# Supplementary Note: Sequence Variants of an 86-Residue Minibinder Against a Bacterial DUF5615 Domain-Containing Protein

The target is a DUF5615 domain-containing protein from Bacteria.

Target sequence: MKFKLDENFGTRTQEIFRAAGHDIQTVRSQELQGCLDRNLYEVCCKEQRCLITLDLDFADVISFPPCSASGIVVIRIPRNPGFALLEQLVLQFLQLLTQMPVEKKLWIVEVGRIRIHQSEAGK

Starting binder sequence: QKKKRFRISFEEYLEIFFELKDEAKKQGLSSSEIADIFTAFIAAGNLDVESDYVSIDKKILEEFFAKYGEKFEAIRKLKEIYLKQQ

Backbone model:
């Protein structure tokens, strides 16, 4: 599957995605660091890549509709994460992805659960 | 039969994961072959993010050993840990 990873995903997490056979690009490799959230969202839509981010601003479905994207995944890291918590949450996401599609949806990955955004009635 | 699941620390699981990746690359496996192995390895693990452990169904793990245990040193290491706990 095709993903765009924000600047918070280092070498270890990138290699996890690649080992599982995913096509990833990072904002760093495309010189998108520090761009506005809207620009990143629009690039993801244009490139048909699911956005993987730590930034909760992308959980605003009015500003960033997942149905116009290949999906949006927001990973919530607590203030004082333990060792390798990000890798754990990434692997939790990838495990669920073997069973359920993320395309056109918002997934919020948290410690102990993954929440899938339900569409509002009508819009 | 009482214990259906094998448990390994997440740190050890992650070490095995990256050792396996390095070995598969050195053996010249295709990207498709690598993805098949790692998708199976990820799908077998049930990560408990509230604790430091990965829990794997023993039957699934034994099928994994039968398929890959002779090919990869990382999988032989995992099998040794498994047998020690039995």
């Amino acid at each position: 599957m095709k993903f765009k990873l924000d600047e918070n995903f280092g070498t270890r997490t990138q290699e996890i995605f690649r080992a599982a056979g995913h096509d990833i690009q990072t904002v760093r490799s495309q010189e998108l660091q520090g761009c506005l959230d809207r620009n990143l969202y629009e690039v993801c839509c244009k490139e048909q890549r699911c956005l993987i981010t730590l930034d909760l601003d992308f959980a605003d479905v009015i500003s960033f509709p997942p149905c116009s994207a290949s999906g949006i995944v927001v990973i919530r890291i607590p203030r004082n994460p333990g060792f390798a918590l990000l890798e754990q949450l990434v692997l939790q996401f990838l495990q669920l992805l073997t069973q359920m599609p993320v395309e056109k949806k918002l997934w919020i990955v948290e410690v102990g659960r993954i929440r899938i955004h339900q569409s509002e009635a009508g819009k | 039969q009482k214990k259906k699941r094998f448990r390994i620390s997440f740190e050890e699981y992650l070490e095995i994961f990256f050792e396996l990746k390095d070995e598969a690359k050195k053996q010249g496996l295709s990207s498709s072959e690598i993805a098949d192995i790692f998708t199976a390895f990820i799908a077998a693990g049930n990560l408990d993010v509230e604790s430091d452990y990965v829990s794997i169904d023993k039957k699934i793990l034994e099928e994994f050993f039968a398929k890959y245990g002779e090919k990869f040193e990382a999988i032989r290491k995992l099998k040794e840990i498994y047998l020690k706990q039995q």

Both the structures and the outcomes described here are computed, not measured: each variant's complex is modelled and then judged at its binding interface.

## Leu14→His/Phe18→Thr/Ile42→Gly

This variant changes two positions on the binder's first helix and one on its second. In the parent sequence, here the starting design, Leu14 makes light contact with the target's Arg12, Ile16, Ala84 and Leu91. Phe18 packs against the target's Ile16, and Ile42 rests on its Leu91, Leu94 and Gln95.

The variant ranks far lower, and the parent sequence is retained. The model no longer settles on a reliable binding arrangement, so no new contacts can be described. All three mutations replace nonpolar side chains with smaller or more polar ones, which probably weakens a largely greasy contact surface. The share of each mutation cannot be separated.

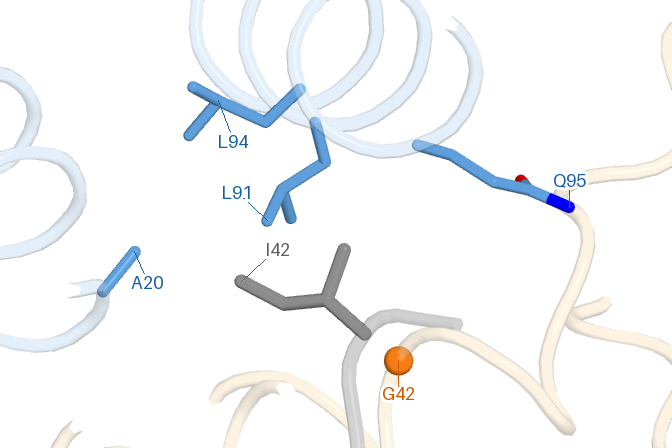
Close-up of Ile42→Gly laid onto the earlier design's pose, with the old side chain in gray, the new one in orange and the target's Ala20, Leu91, Leu94 and Gln95 in blue. Dashes in these pictures mark polar contacts in a single prediction; the text counts only contacts that most of the models share.

## Phe38→Glu/Leu47→His/Val49→Leu

Here the mutations fall on helix 2, a strand and the loop that follows it. In the parent sequence, Phe38 sits against the target's Ala19 and Leu47 against its Leu91. Val49 contacts the target's Gln88, Leu89 and Val111.

This combination is predicted to bind far worse, and the parent sequence stays as it was. Once more the modelled complex has no dependable pose, which leaves the fate of the individual contacts unknown. A plausible contributor is Phe38→Glu, which puts a negative charge where an aromatic ring had met a small nonpolar residue, but the other two mutations may matter as much.

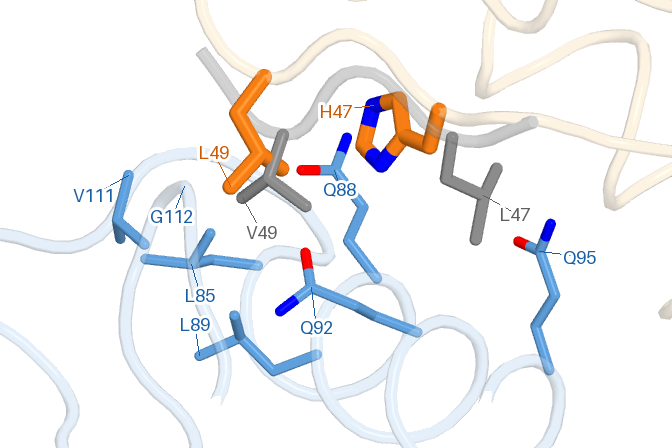
Close-up of Leu47→His and Val49→Leu laid onto the earlier design's pose, with the target's Leu85, Gln88, Leu89, Gln92, Gln95, Val111 and Gly112.

## Lys21→Tyr

Lys21 lies on the binder's first helix. In the parent sequence it forms a salt bridge with the target's Glu15 and also packs against the target's Ala19. The single mutation to tyrosine gives up the positive charge and gains an aromatic ring.

The variant ranks far higher and becomes the new parent sequence. Tyr21 keeps contact with both Glu15 and Ala19, now through packing alone. Elsewhere, the binder's Ile34 comes to rest on the target's Ala19, and the binder's Asn46 gains a hydrogen bond to the target's Gln95. Because this mutation stands alone, the predicted gain belongs to it. The likely reason is that the broad ring offers more packing surface than lysine, enough to outweigh the lost salt bridge.

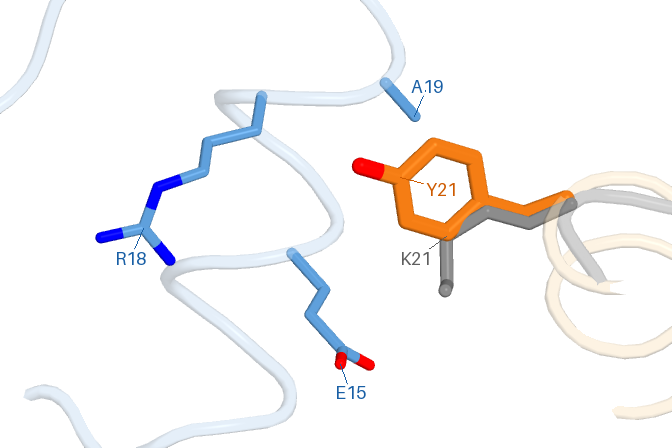
Close-up of Lys21→Tyr with the target's Glu15, Arg18 and Ala19.

## Leu14→Tyr/Thr39→Trp

Both mutations install large aromatic side chains, one on each of the binder's first two helices. In the parent sequence, Leu14 packs against the target's Glu87, while Thr39 only brushes the target's Ala20 and Thr98.

The variant ranks lower, so the parent sequence is kept. The new residues do not lack contacts. Tyr14 reaches the target's Phe83, Ala84 and Glu87, and Trp39 packs against Ala20, Leu94 and Thr98 while its side chain hydrogen-bonds to the backbone of Ala20. The binder's Phe38 also gains contact with Ala20. In exchange, three existing contacts disappear: Phe10 with the target's Glu87, Ile42 with Leu94, and Ala43 with Thr98. The added bulk may displace neighbours that were already well placed, though the model does not show which mutation is responsible.

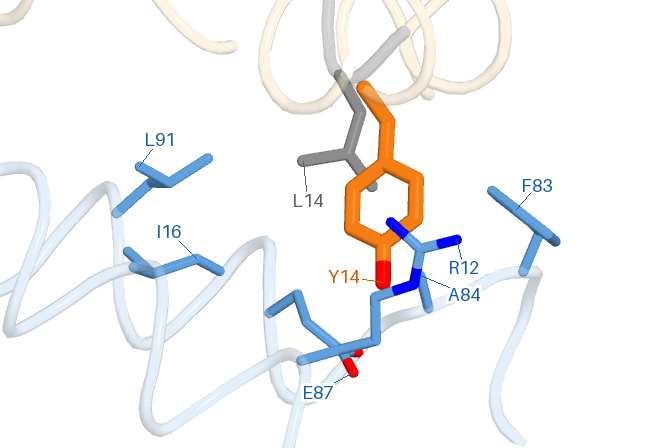
Close-up of Leu14→Tyr with the target's Arg12, Ile16, Phe83, Ala84, Glu87 and Leu91.

## Asp22→Asn/Leu47→Phe

Asp22, on helix 1, has no steady contact with the target in the parent sequence. Leu47, on the second strand, packs against the target's Gln88 and Gln92. The variant removes a negative charge at the first position and places an aromatic ring at the second.

It is predicted to bind better, and both mutations are carried forward. Asn22 still has no steady contact. Phe47 now covers the target's Leu91, Gln92 and Gln95, while hydrogen bonds to Gln95 from the backbone of Gly45 and from Asn46 are lost. The larger nonpolar surface of phenylalanine is the likelier source of the gain, since only position 47 meets the target, but the two mutations were not tested apart.

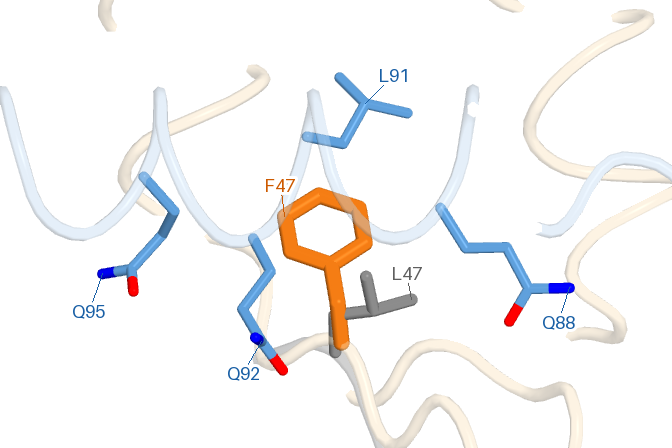
Close-up of Leu47→Phe with the target's Gln88, Leu91, Gln92 and Gln95.

## Ile34→Tyr/Ala35→Val

These neighbouring residues sit on helix 2. In the parent sequence, Ile34 packs against the target's Ala19, and Ala35 lightly touches Ala19, Ala20 and Gly21. Both mutations add size.

The variant falls far below the parent sequence, which remains in place. Tyr34 retains only a glancing contact with Ala19, and Val35 touches the same three residues as lightly as alanine did. The binder's Leu14 gains packing on the target's Glu87 and the Gly45 backbone regains its hydrogen bond to Gln95, but Ala43 loses Thr98. Tyrosine is probably too large to settle against this part of the target as isoleucine does, although a contribution from Val35 cannot be excluded.

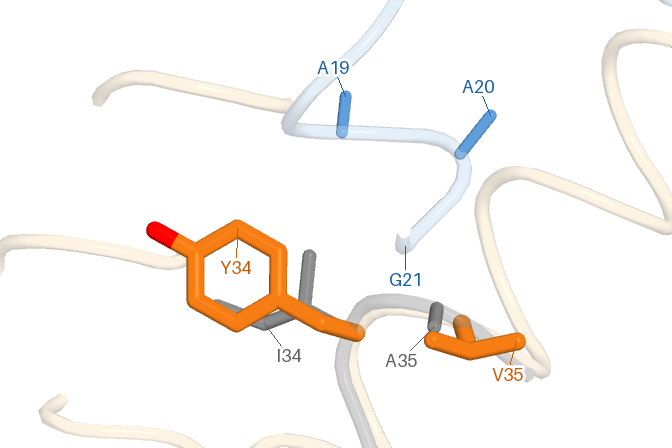
Close-up of Ile34→Tyr and Ala35→Val with the target's Ala19, Ala20 and Gly21.

## Phe10→Ile/Leu14→Tyr/Ala35→Ile

Phe10, near the start of helix 1, packs in the parent sequence against the target's Ala84, Glu87, Gln88 and Leu91. Leu14, one turn further on, lightly touches Arg12, Ile16, Phe83, Ala84, Glu87 and Leu91. Ala35, on helix 2, has slight contact with Ala19, Ala20 and Gly21.

The outcome is a large drop in rank, and the parent sequence is unchanged. No trustworthy pose emerges, so the new side chains cannot be assigned contacts. Phe10→Ile removes an aromatic ring from a position that meets four target residues, which may account for part of the loss; the combination does not allow a firmer assignment.

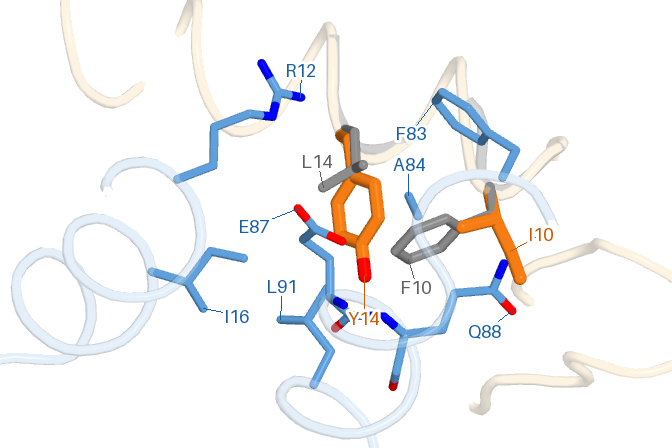
Close-up of Phe10→Ile and Leu14→Tyr laid onto the earlier design's pose, with the target's Arg12, Ile16, Phe83, Ala84, Glu87, Gln88 and Leu91.

## Ala35→Gly/Gly45→Ser/Asp52→Asn

Three small substitutions are combined here, on helix 2, in a loop and on the third strand. In the parent sequence, Ala35 lightly touches the target's Ala19, Ala20 and Gly21, Gly45 just meets Gln95, and Asp52 hydrogen-bonds to Gln88.

This variant ranks higher and becomes the new parent sequence. The direct contacts hardly move: Gly35 and Ser45 touch the same residues as before, and Asn52 keeps the hydrogen bond to Gln88. Away from the mutations, the binder's Phe17 gains packing on the target's Leu91, while Tyr13 loses its packing there. These contacts do not explain the improvement, and no single mutation can be credited.

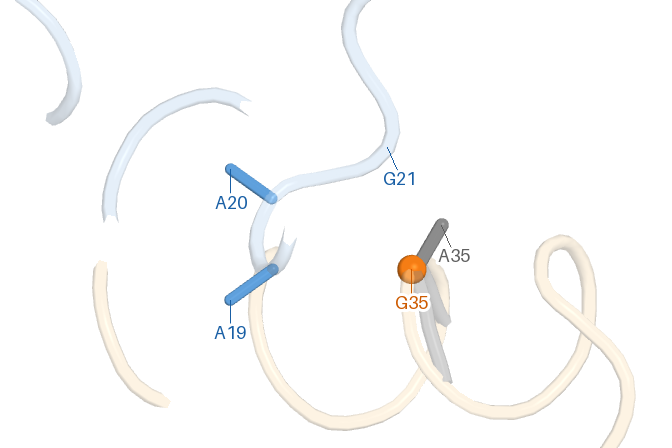
Close-up of Ala35→Gly with the target's Ala19, Ala20 and Gly21.

## Phe10→Glu/Glu11→Ile/Val49→Met

In the parent sequence, Phe10 packs against the target's Ala84, Glu87, Gln88 and Leu91. Its neighbour Glu11 makes no steady contact, and Val49, in the loop, rests on Gln88, Leu89 and Val111.

The variant is predicted to bind far worse, leaving the parent sequence in place. The modelled complex again lacks a reliable pose. Glutamate at position 10 would bring a negative charge to a site where phenylalanine meets the target's own Glu87, so repulsion and lost nonpolar packing are reasonable suspects. Neither is proven, because the other two mutations were made at the same time.

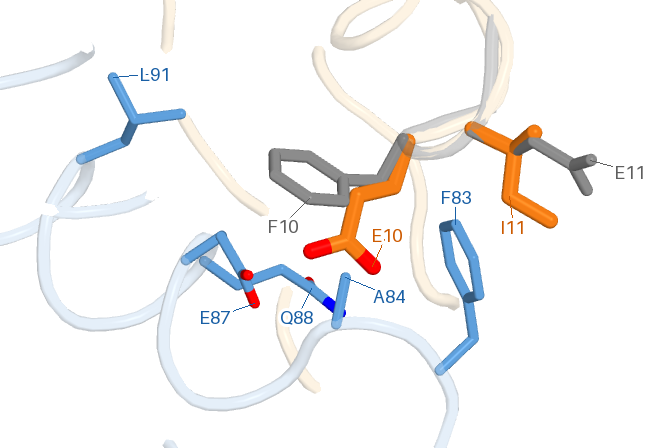
Close-up of Phe10→Glu and Glu11→Ile laid onto the earlier design's pose, with the target's Phe83, Ala84, Glu87, Gln88 and Leu91.

## Glu11→Gln/Phe38→Ile

Glu11 has no steady target contact in the parent sequence, and Phe38 packs against the target's Ala19. The first mutation removes a charge; the second exchanges an aromatic side chain for a branched nonpolar one.

The rank is essentially unchanged, and the parent sequence is retained. Gln11 remains without steady contact, while Ile38 packs against both Ala19 and Ala20. The binder's Phe18 gains contact with the target's Glu15, but Tyr21 loses Glu15 and Ile34 loses Ala19. Isoleucine is still nonpolar, which probably lets it serve at position 38 much as phenylalanine does.

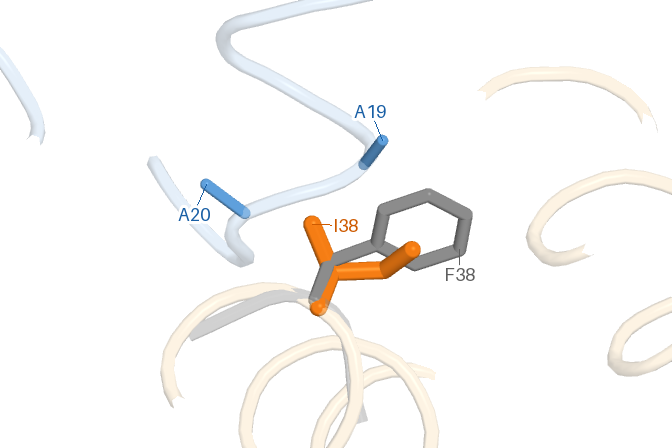
Close-up of Phe38→Ile with the target's Ala19 and Ala20.

## Glu11→Ala/Val49→Thr

Position 11 again starts as a glutamate without steady contact. Val49 packs in the parent sequence against the target's Gln88, Leu89 and Val111, and threonine replaces it with a side chain of similar size that carries a hydroxyl group.

This variant performs on a par with the parent sequence, which stays. Ala11 now packs against the target's Phe83. Thr49 keeps all three valine contacts, adds Gln92, and hydrogen-bonds both to Gln92 and to the backbone of Gly112. Similar size probably explains why the packing survives, yet the extra hydrogen bonds bring no predicted net benefit.

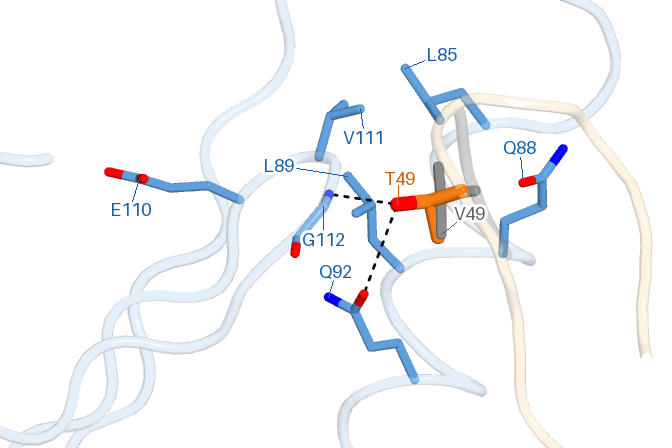
Close-up of Val49→Thr with the target's Leu85, Gln88, Leu89, Gln92, Glu110, Val111 and Gly112.

## Tyr21→His/Asn52→His

Both positions receive histidine. In the parent sequence, Tyr21 packs against the target's Glu15 and Ala19, and Asn52 hydrogen-bonds to Gln88.

The prediction shows no meaningful change, so neither mutation is carried forward. His21 packs against the same two residues and adds a hydrogen bond to Glu15; His52 preserves the bond to Gln88. The binder's Phe18 also gains Glu15, and Val49 gains Gln92. Histidine is both aromatic and able to hydrogen-bond, which plausibly lets it stand in at each site.

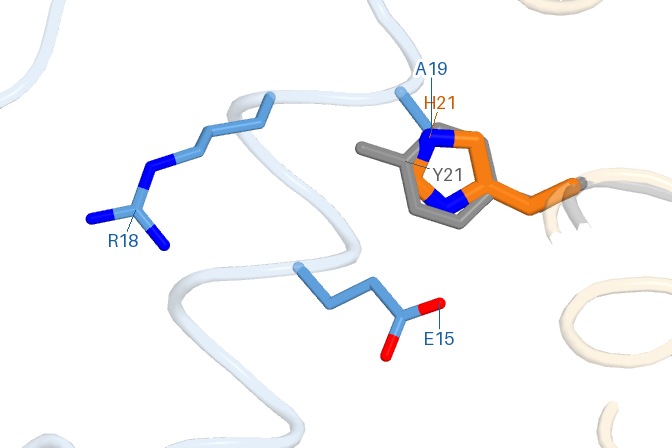
Close-up of Tyr21→His with the target's Glu15, Arg18 and Ala19.

## Tyr13→Gln/Phe38→Ile

Tyr13, on helix 1, only grazes the target's Leu91 in the parent sequence. Phe38 packs against Ala19. The variant replaces the first with a polar, non-aromatic residue and the second with isoleucine.

It ranks far lower, and the parent sequence holds. Gln13 touches Leu91 as lightly as tyrosine did, and Ile38 packs against Ala19 and Ala20. Contacts are lost elsewhere: Tyr21 with the target's Glu15, Ile34 with Ala19, and Val49 with Gln88. Since Phe38→Ile was neutral alongside Glu11→Gln, suspicion falls on Tyr13→Gln, but its direct contacts do not show why.

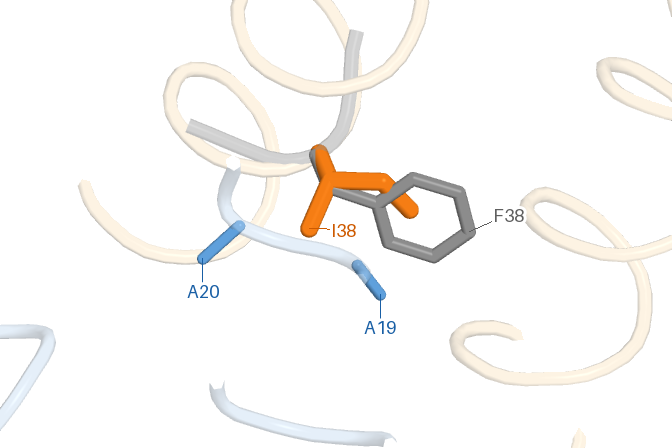
Close-up of Phe38→Ile with the target's Ala19 and Ala20.

## Phe17→Met/Ala43→Gly/Glu50→Ser

In the parent sequence, Phe17 on helix 1 packs against the target's Ile16, Ala19 and Leu91. Ala43 on helix 2 packs against Thr98, and Glu50, in a loop, against Val111.

The variant drops far down the ranking and is not adopted. Met17 keeps Ile16 and Leu91 but loses Ala19. Gly43 has only slight contact with Gln95, Thr98 and Gln99, and Ser50 merely skims Val111. Tyr21 also loses the target's Glu15, and Ile34 loses Ala19. Smaller side chains at positions 43 and 50 probably reduce packing, while the loss of the ring at position 17 may add to the damage.

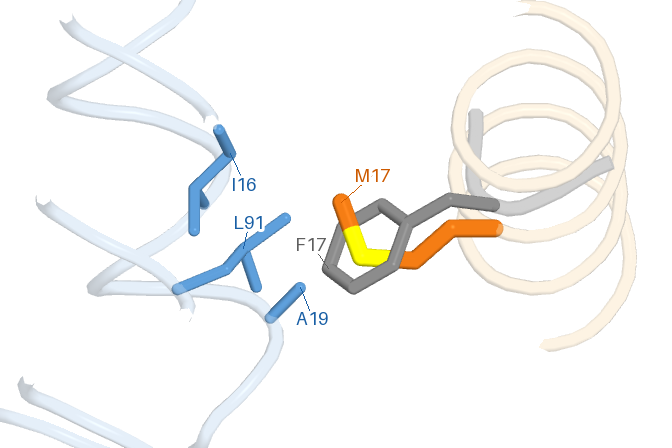
Close-up of Phe17→Met with the target's Ile16, Ala19 and Leu91.

## Phe17→Val/Asp48→Ser

Phe17 again begins with its packing on the target's Ile16, Ala19 and Leu91. Asp48, on the second strand, lightly touches Gln88.

This pair is predicted to bind far worse than the parent sequence, which is kept. Val17 has no steady contact with the target, and Ser48 loses the light touch on Gln88. The likeliest reason is size: valine is much smaller than phenylalanine and fails to replace any of its three contacts. Asp48→Ser could still contribute.

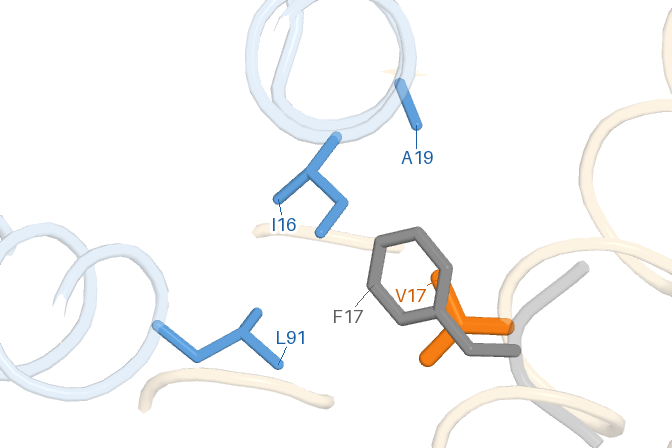
Close-up of Phe17→Val with the target's Ile16, Ala19 and Leu91.

## Ile34→Thr/Ser45→Lys

Ile34 packs against the target's Ala19 in the parent sequence, while Ser45 lightly meets Gln95. The variant introduces a smaller, more polar residue on helix 2 and a long, positively charged one in the loop.

The result is far worse, and the parent sequence remains. Lys45 gains visible interactions: its side chain hydrogen-bonds to the backbone of Leu91 and packs on that residue, and its own backbone hydrogen-bonds to Gln95. Thr34, however, is reduced to a slight touch on Ala19. Phe47 trades Gln95 for Gln88, and Glu50 loses Val111. Threonine's smaller nonpolar surface may be part of the cause, but the two mutations cannot be untangled.

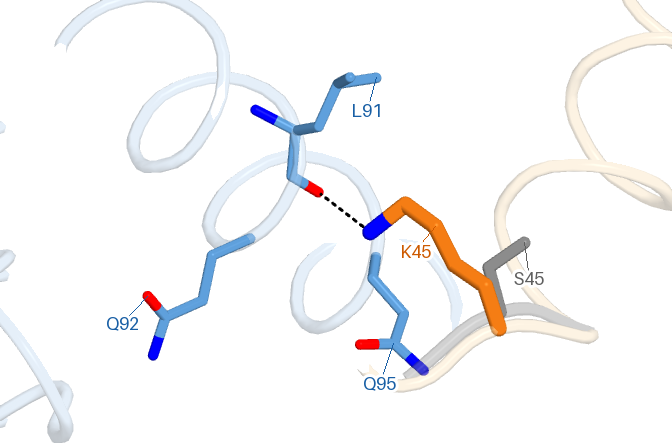
Close-up of Ser45→Lys with the target's Leu91, Gln92 and Gln95.

## Phe18→Leu/Val49→Ala/Asn52→Ile

In the parent sequence, Phe18 packs against the target's Arg12 and Ile16, Val49 against Gln88, Leu89 and Val111, and Asn52 hydrogen-bonds to Gln88.

The variant ranks lower, and the parent sequence stands. Leu18 keeps Arg12 but loses Ile16, Ala49 keeps Leu89 and Val111 but loses Gln88, and Ile52 has no steady contact. Tyr21 gains packing on the target's Arg18. An isoleucine side chain cannot hydrogen-bond, which explains the loss at position 52; how much each mutation contributes to the lower rank is unresolved.

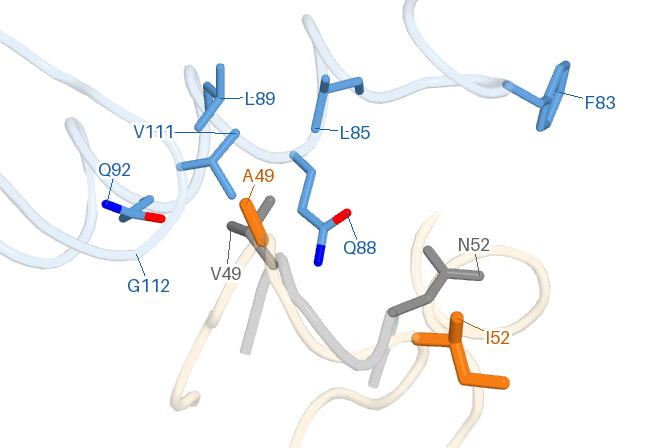
Close-up of Val49→Ala and Asn52→Ile with the target's Phe83, Leu85, Gln88, Leu89, Gln92, Val111 and Gly112.

## The Best Design

The best design carries Lys21→Tyr, Asp22→Asn, Ala35→Gly, Gly45→Ser, Leu47→Phe and Asp52→Asn. It ranks far higher than the starting design, and its interface is predicted with confidence.

Final binder sequence: QKKKRFRISFEEYLEIFFELYNEAKKQGLSSSEIGDIFTAFIAASNFDVESNYVSIDKKILEEFFAKYGEKFEAIRKLKEIYLKQQ

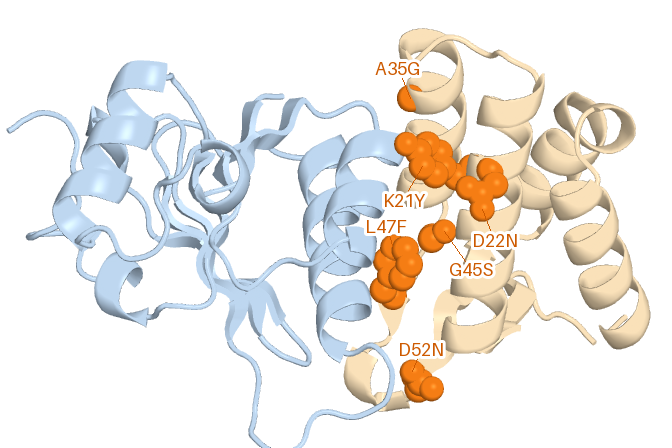
The whole final complex, with the target in pale blue, the binder in pale orange and the side chains that differ from the start as orange spheres.

## What This Target Wants From a Binder

The predictions favor a mostly nonpolar binder face with a few well-placed polar contacts. On helix 1, Phe10, Phe17 and Phe18 cover target residues that include Ile16, Ala19, Ala84 and Leu91. Every replacement tried at these positions belongs to a losing combination, so large aromatic side chains are the safest choice. An acidic residue at position 10, close to the target's Glu87, looks especially unpromising.

Position 21 gives the clearest lesson: tyrosine alone is far better than lysine, and histidine appears to be tolerated. An aromatic side chain that packs on the target's Glu15 and Ala19 is therefore favored over a simple opposite charge.

On helix 2, Ile34 and Ile42 suit medium-sized nonpolar contacts, while position 38 seems to accept phenylalanine or isoleucine. Polar or ill-sized replacements at 34 and 42 appear only in losing variants. Beyond the helices, Phe47 is favored over leucine, with the caveat that Asp22→Asn accompanied it. Position 49 suits valine or threonine; leucine, methionine and alanine all occur in losing combinations. Position 52 benefits from a side chain that can hydrogen-bond to the target's Gln88, such as asparagine or histidine.

Finally, new contacts are not a goal in themselves. Tyr14 with Trp39, and Lys45 with Thr34, add interactions yet rank lower. The predictions favor preserving the packing already in place over adding bulk or hydrogen bonds at its expense.